Scientist: The target is tRNA threonylcarbamoyladenosine biosynthesis protein TsaE, from Bacteroidota.

Target sequence: MEISFSLSDINKAAAEFWQYAKDFHVIAFNGGLGAGKTTFTRALCNYLSVEDIVSSPTFSLINEYHFKDETGKEQIIFHSDWYRLQDEEEAIQAGIEDMLAQKQSWCIIEWAERASGLLPENILNVDFFVEDADNRIIRFAP

Starting binder: NERKIRQVKAALRIALRAYVAARKLSKEAEAEGDYELAERFARLYEEIRRIIAELWKILYELMAQ

Co-folded model of the target and the binder:
Amino acid sequence: MEISFSLSDINKAAAEFWQYAKDFHVIAFNGGLGAGKTTFTRALCNYLSVEDIVSSPTFSLINEYHFKDETGKEQIIFHSDWYRLQDEEEAIQAGIEDMLAQKQSWCIIEWAERASGLLPENILNVDFFVEDADNRIIRFAP
Amino acid sequence: NERKIRQVKAALRIALRAYVAARKLSKEAEAEGDYELAERFARLYEEIRRIIAELWKILYELMAQ
């Protein structure tokens, strides 16, 4: 699957992406600095009507975003950024296993390769590519 | 079943810590030039990684019931 988007249509891309991604508990956003991972996460959270401020969780390691689904049920997205992770012990101390084991939630992980050995196998890998200053491409396999 | 979920989470916690420890030991052995020992720890943490993958799979299947 591939979705091309610009900043002006990022919300539409996020909505399209969610139709595929919502069936995965763990979602890895792969791509370099400036590839748009956090910006796309914000757009996705806006589409879902998340009430929390969406920002890079590099210092806190894990952010929790809360929203109500279409049935009015409370839902949680965990947003974790492993860019500054020094070792895998730090991820365990921050509660990554509890995050990954949380029932009825989604985990969006940036820089997941920094501790990929801790992850389940059934994850959605989303690769971000910079096409130019205004355009991005995401590639992912269901 | 909440009891089975709790037991699998406990097993997973142990496996994750063992994986991290074995990886650390492998890196330390490599840094010291003991490549044979580093390789033994590498084979060990790869075996633990497969256990972790299976435990996650079991956990998610139980949680979906």

Colleague: Every structure and binding outcome here is a computational prediction rather than a measurement.

Scientist: What does V20->Y/R49->E do to the binder?

Colleague: Predicted affinity falls sharply, and no reliable binding pose emerges. V20, on the binder's first helix, sits against target E88, E89 and I92, while R49, on the second, meets target G117. Tyrosine may be too bulky, or the new negative charge may suit this acidic surface poorly.

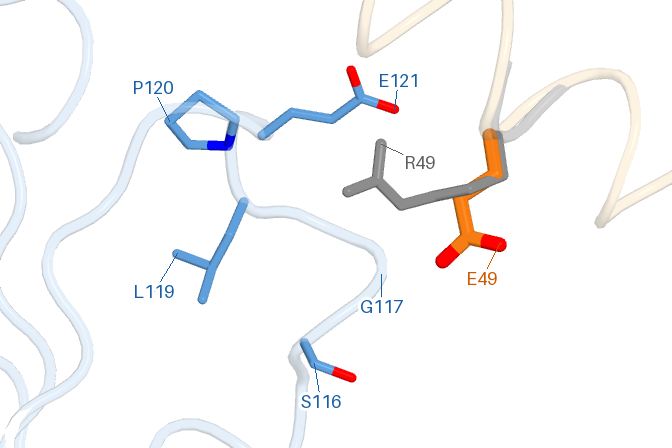
R49->E overlaid on the parent's pose near target S116, G117 and E121, with the old side chain gray, the new one orange and target residues blue. Only one of the repeated predictions is pictured each time, with dashes for its possible hydrogen bonds; the description keeps to bonds found in a majority of the models.

Scientist: And L16->T/A53->M?

Colleague: It scores far below the parent sequence, with no dependable pose. In the parent, binder L16 touches target L118 and binder A53 touches target E121. Threonine plausibly offers too little hydrophobic surface, although methionine could share the blame.

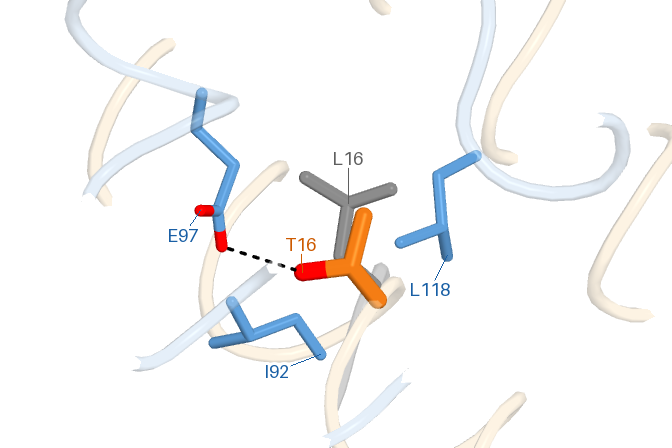
L16->T with target I92, E97 and L118.

Scientist: How does L16->Y/V20->N fare?

Colleague: Predicted affinity drops steeply, and the placement is uncertain. Both substitutions put polar groups where aliphatic side chains meet target L118 and I92. Burying such groups without hydrogen-bond partners is generally costly.

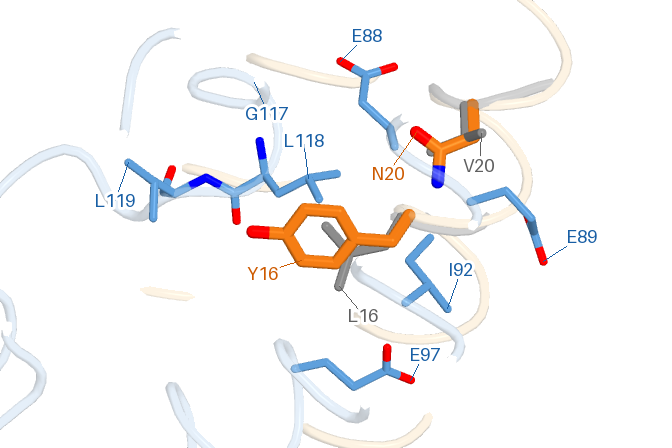
L16->Y/V20->N overlaid on the parent's pose, with target E88, E89, I92 and L118.

Scientist: What about V20->I/M63->Q?

Colleague: It scores about level, so the parent sequence stays. Binder I20 keeps target E88 and I92 and trades E89 for L118. Binder Q63 gives up methionine's contact with target K103 and hydrogen-bonds to the backbone of A101. The contacts shift without apparent net benefit.

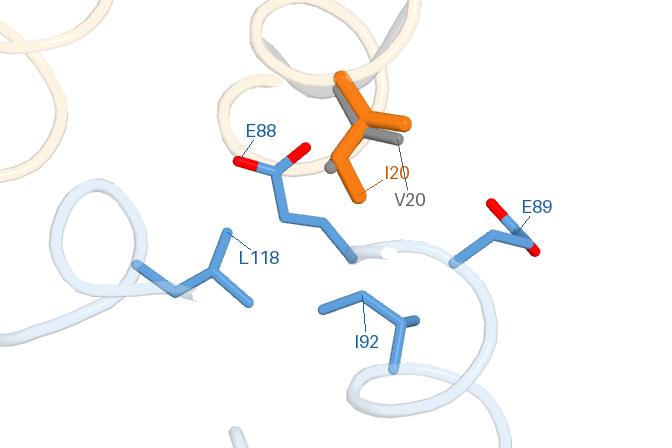
V20->I with target E88, E89, I92 and L118.

Scientist: What happens with R13->H/L16->I/A53->K?

Colleague: Predicted affinity rises, and this variant becomes the parent sequence. On the first helix, H13 replaces a salt bridge to target E97 with a hydrogen bond and packing, while I16 reaches target I92 and E97 as well as L118. On the second, K53 adds a salt bridge to target E121 and a hydrogen bond to the L119 backbone. Binder R17 also gains a salt bridge to target E89. Broader hydrophobic cover and complementary charge could both help, but no substitution is isolated.

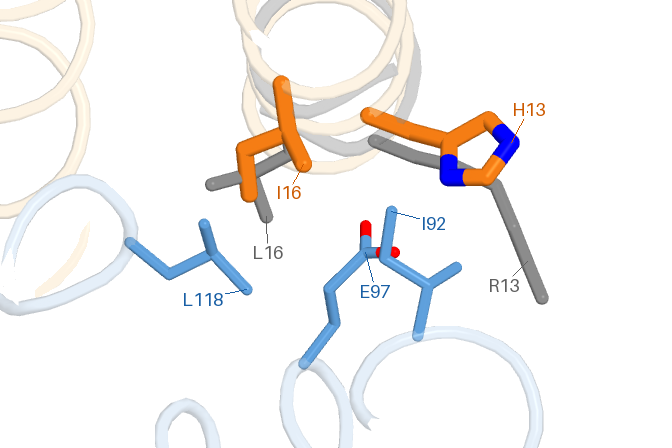
R13->H and L16->I with target I92, E97 and L118.

Scientist: From there, what does R23->L/K53->S/A64->K give?

Colleague: It scores below the parent. Binder L23 still touches target E88 but cannot form arginine's salt bridge. Binder S53 hydrogen-bonds to target E121, losing both the salt bridge and the bond to the L119 backbone. Position 64 has no lasting contact either way, so the lost polar interactions are a likely cause.

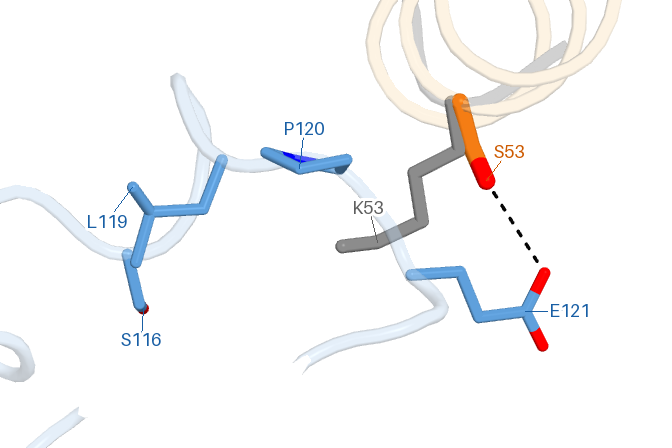
K53->S with target S116, L119, P120 and E121.

Scientist: And I16->N/R49->N?

Colleague: Predicted affinity falls a long way, with no trustworthy pose. Asparagine puts an amide where binder I16 covers target I92 and L118, probably a poor match for those hydrophobic residues. The shorter side chain at 49 may also miss target G117.

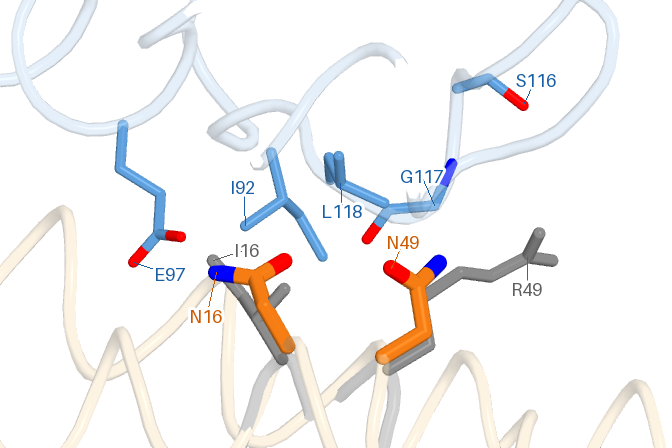
I16->N/R49->N overlaid on the parent's pose, with target I92, E97, G117 and L118.

Scientist: How about Y19->F/R49->F/M63->F?

Colleague: That variant scores well below the parent and lacks a convincing pose. In the parent, binder Y19 lies against target G117 and L118, R49 against G117, and M63 against A101. The phenylalanines remove a hydroxyl and a charge and replace flexible chains with rigid rings, and these effects cannot be separated.

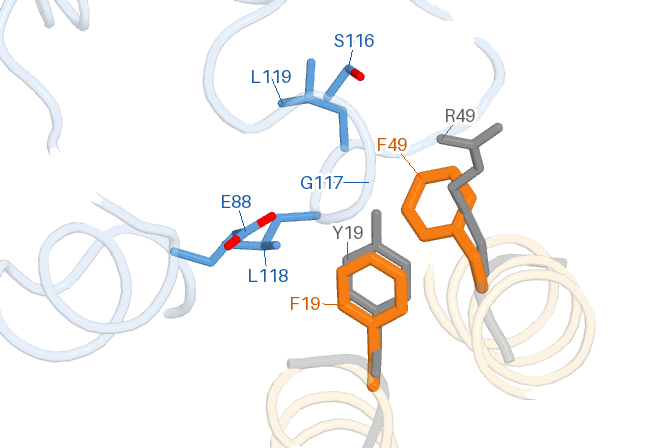
Y19->F and R49->F overlaid on the parent's pose, with target E88, G117 and L118.

Scientist: What comes of H13->L/I16->H?

Colleague: A large fall in predicted affinity, without a settled pose. Leucine cannot make binder H13's hydrogen bond to target E97, and histidine brings a polar ring against target I92 and L118. The swap seems to mismatch both sites.

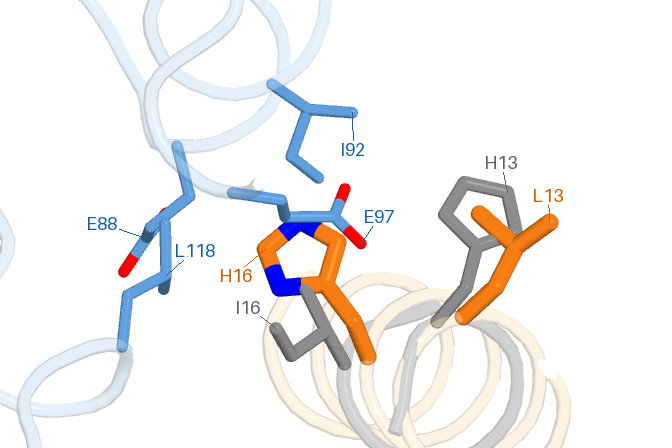
H13->L/I16->H overlaid on the parent's pose, with target I92, E97 and L118.

Scientist: And K53->R/M63->A?

Colleague: Predicted affinity is essentially unchanged, and the parent stays. Binder R53 rests against target E121 without lysine's salt bridge or backbone hydrogen bond, and A63 loses touch with target A101. Those particular contacts therefore look dispensable here, though position 53 does keep its positive charge.

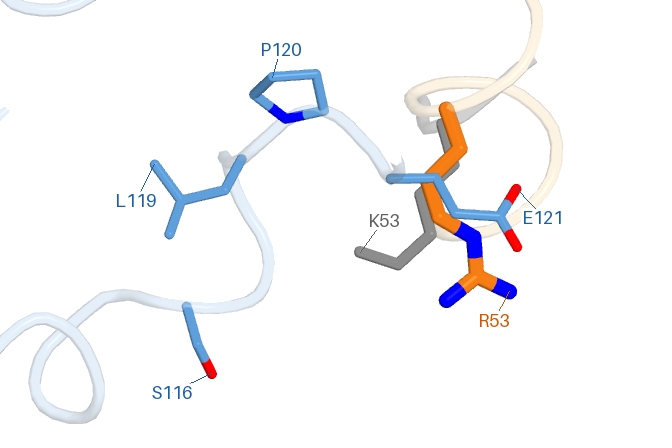
K53->R with target S116, L119, P120 and E121.

Scientist: What does I16->M/V20->A do?

Colleague: It scores above the parent sequence and takes its place. Binder M16 keeps target I92, E97 and L118 and also reaches I96. A20 touches target E89 as well as E88. Elsewhere, binder R17 now packs against target E89, Y19 against E88, and I52 against L118. A flexible methionine beside a smaller neighbor may let the helices settle closer, though the gain belongs to the pair.

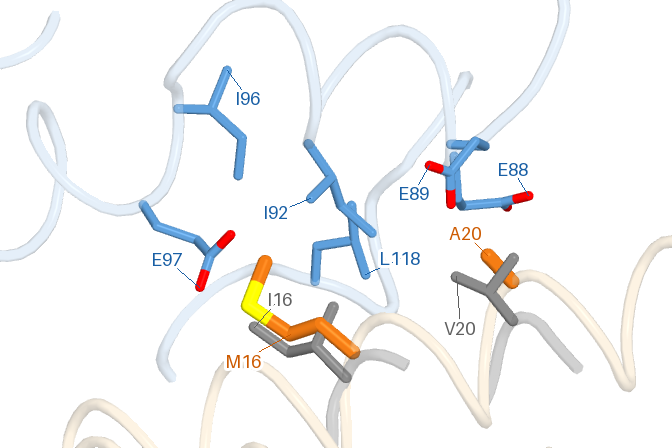
I16->M/V20->A with target E88, E89, I92, I96, E97 and L118.

Scientist: On that parent, what about H13->Y/M16->W/W56->L?

Colleague: Predicted affinity plunges, and no pose is credible. Binder W56 spans target E97, L100, A101 and P120 and hydrogen-bonds to the L118 backbone. Leucine has neither that breadth nor a donor. The larger rings at 13 and 16 may also crowd the area around target E97.

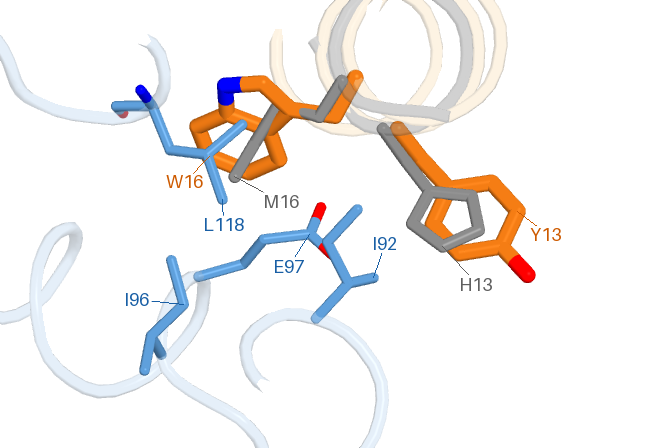
H13->Y and M16->W overlaid on the parent's pose, with target I92, I96, E97 and L118.

Scientist: And I52->Y/K53->W?

Colleague: It scores far below the parent, with the pose unresolved. Binder I52 normally meets target L118, while K53 now hydrogen-bonds to the backbone of target S116 and L119 and lies against P120 and E121. Adjacent aromatics may not fit along this stretch, and the positive charge is lost too.

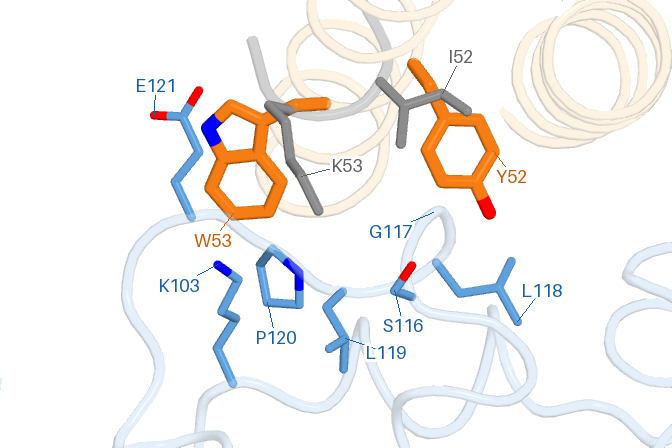
I52->Y/K53->W with target S116, L118, L119, P120 and E121.

Scientist: How does K53->R/Y60->R/M63->R turn out?

Colleague: Predicted affinity falls heavily. Binder Y60 packs against target H25, K103 and P120 and hydrogen-bonds to the L100 backbone, whereas R60 only grazes target N122. R53 merely brushes target L119 and E121, and R63 gains a hydrogen bond to the A101 backbone. Since an earlier variant tolerates R53, losing the tyrosine is my main suspect, though the parent differs.

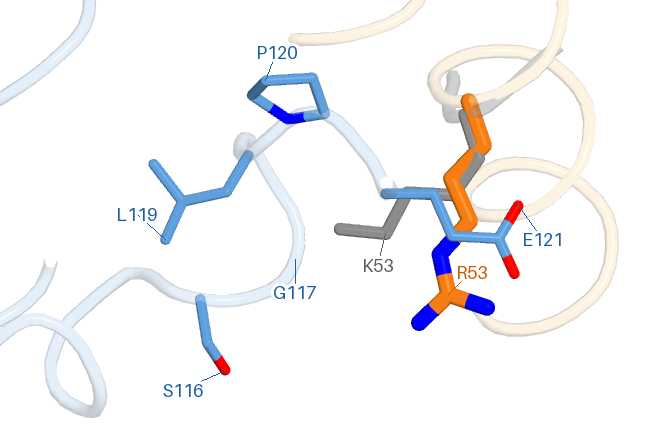
K53->R with target S116, L119, P120 and E121.

Scientist: What about K9->F/R17->Q/R49->M?

Colleague: This one scores below the parent. Binder F9 packs against target E97, D98 and A101, where lysine hardly makes contact, and M49 retains target G117. Binder Q17 keeps target I92 but loses the packing and salt bridge with E89. Each substitution removes a positive charge facing an acidic surface, which may outweigh the added packing.

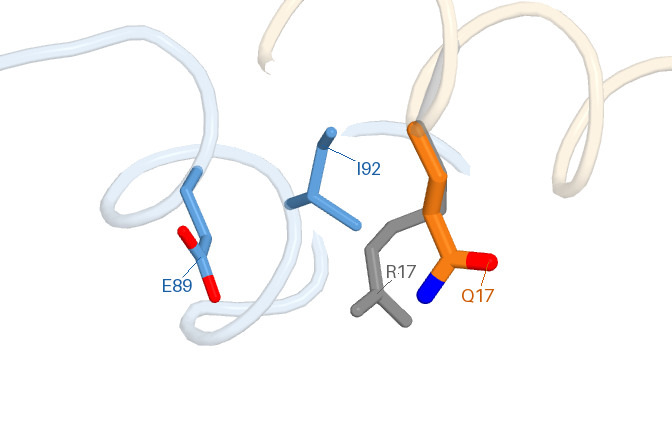
R17->Q with target E89 and I92.

Scientist: And M16->Y/R17->N/W56->I?

Colleague: Predicted affinity drops markedly, leaving no reliable pose. Tyrosine may crowd methionine's place by target I92 and I96, asparagine cannot form a salt bridge to target E89, and isoleucine lacks tryptophan's donor for the target L118 backbone. Any of these could account for it.

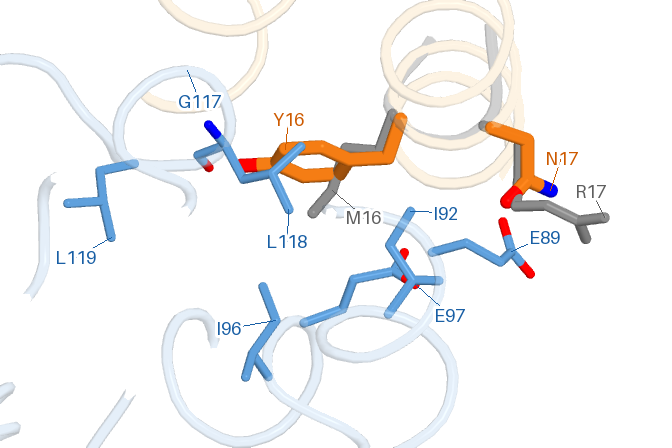
M16->Y and R17->N overlaid on the parent's pose, with target E89, I92, I96 and L118.

Scientist: Where does H13->Y/A20->H/R23->K land?

Colleague: Far below the parent, with its placement in doubt. Lysine preserves the charge that binder R23 presents to target E88, so it looks the mildest change. Histidine may be too large where A20 meets target E88 and E89, and tyrosine may disturb the hydrogen bond to target E97.

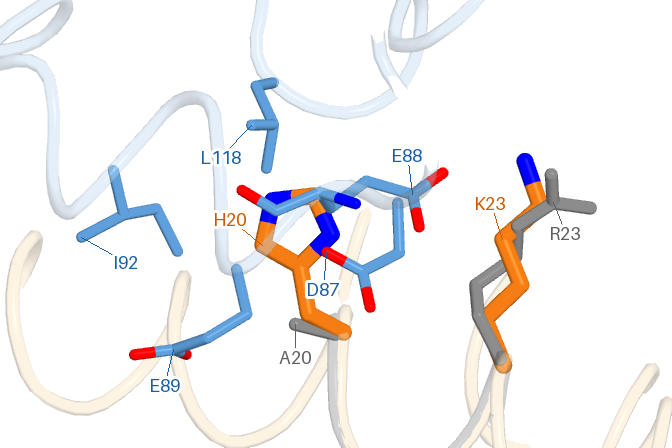
A20->H and R23->K overlaid on the parent's pose, with target E88, E89 and I92.

Scientist: What does R17->I/R23->K/W56->V give?

Colleague: A steep fall in predicted affinity, and no dependable pose. Isoleucine removes the charge paired with target E89, and lysine shortens the reach toward E88. Valine would leave much of target L100, A101 and P120 uncovered. Each variant replacing binder W56 fares badly, though always alongside other substitutions.

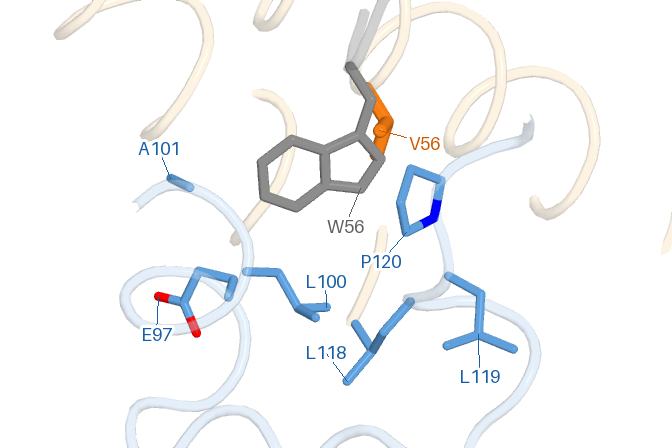
W56->V with target E97, L100, A101, L118 and P120.

Scientist: And K9->I/R17->I/Y19->F?

Colleague: It scores far below the parent. Binder I9 packs against target A101, and F19 keeps tyrosine's contacts with target E88, G117 and L118. Binder I17 holds target I92 but loses E89, as does A20. The missing salt bridge may contribute, but the contacts do not fully explain so large a drop.

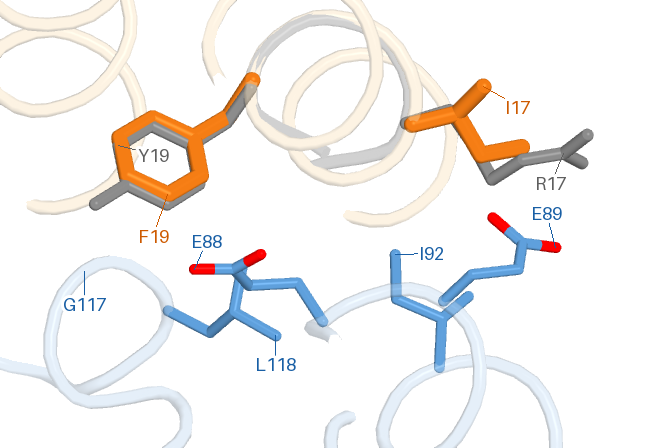
R17->I and Y19->F with target E88, E89, I92, G117 and L118.

Scientist: Which design is best overall?

Colleague: The one carrying R13->H/L16->M/V20->A/A53->K relative to the start. It scores far above the starting binder, with a confidently predicted interface.

Final binder: NERKIRQVKAALHIAMRAYAAARKLSKEAEAEGDYELAERFARLYEEIRRIIKELWKILYELMAQ

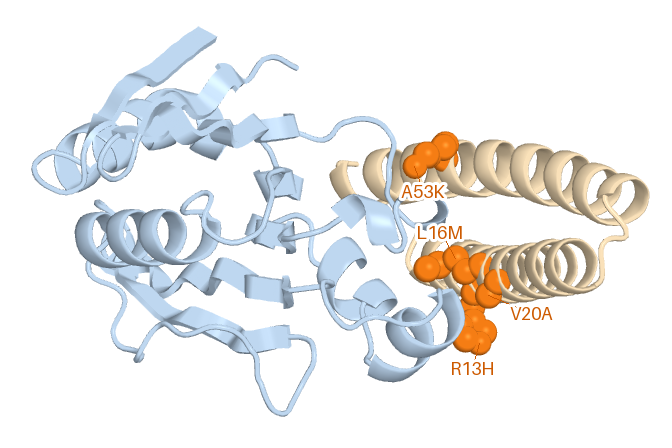
The final complex, with the target pale blue, the binder pale orange and side chains that differ from the start as orange spheres.

Scientist: So what does this target want from a binder?

Colleague: The predictions favor a fitted hydrophobic center with polar partners around it. On the binder's first helix, that means methionine at 16 against target I92, I96 and L118, paired with a small alanine at 20. Around them, binder H13 hydrogen-bonds to target E97, R17 and R23 pair with target E89 and E88, and Y19 covers target G117 and L118.

On the second helix, they favor keeping R49 by target G117, I52 on target L118, and a long, positive side chain at 53 near target E121. Binder W56 and Y60 combine broad packing around target P120 with hydrogen bonds to the target's backbone. Position 63 appears more forgiving.

These preferences are inferred from combined substitutions, but the predictions weigh against polar or aromatic residues at binder positions 16 and 20, bulky rings at 52 and 53, shrinking W56, replacing Y60, and stripping the positive charges that face the target's glutamates.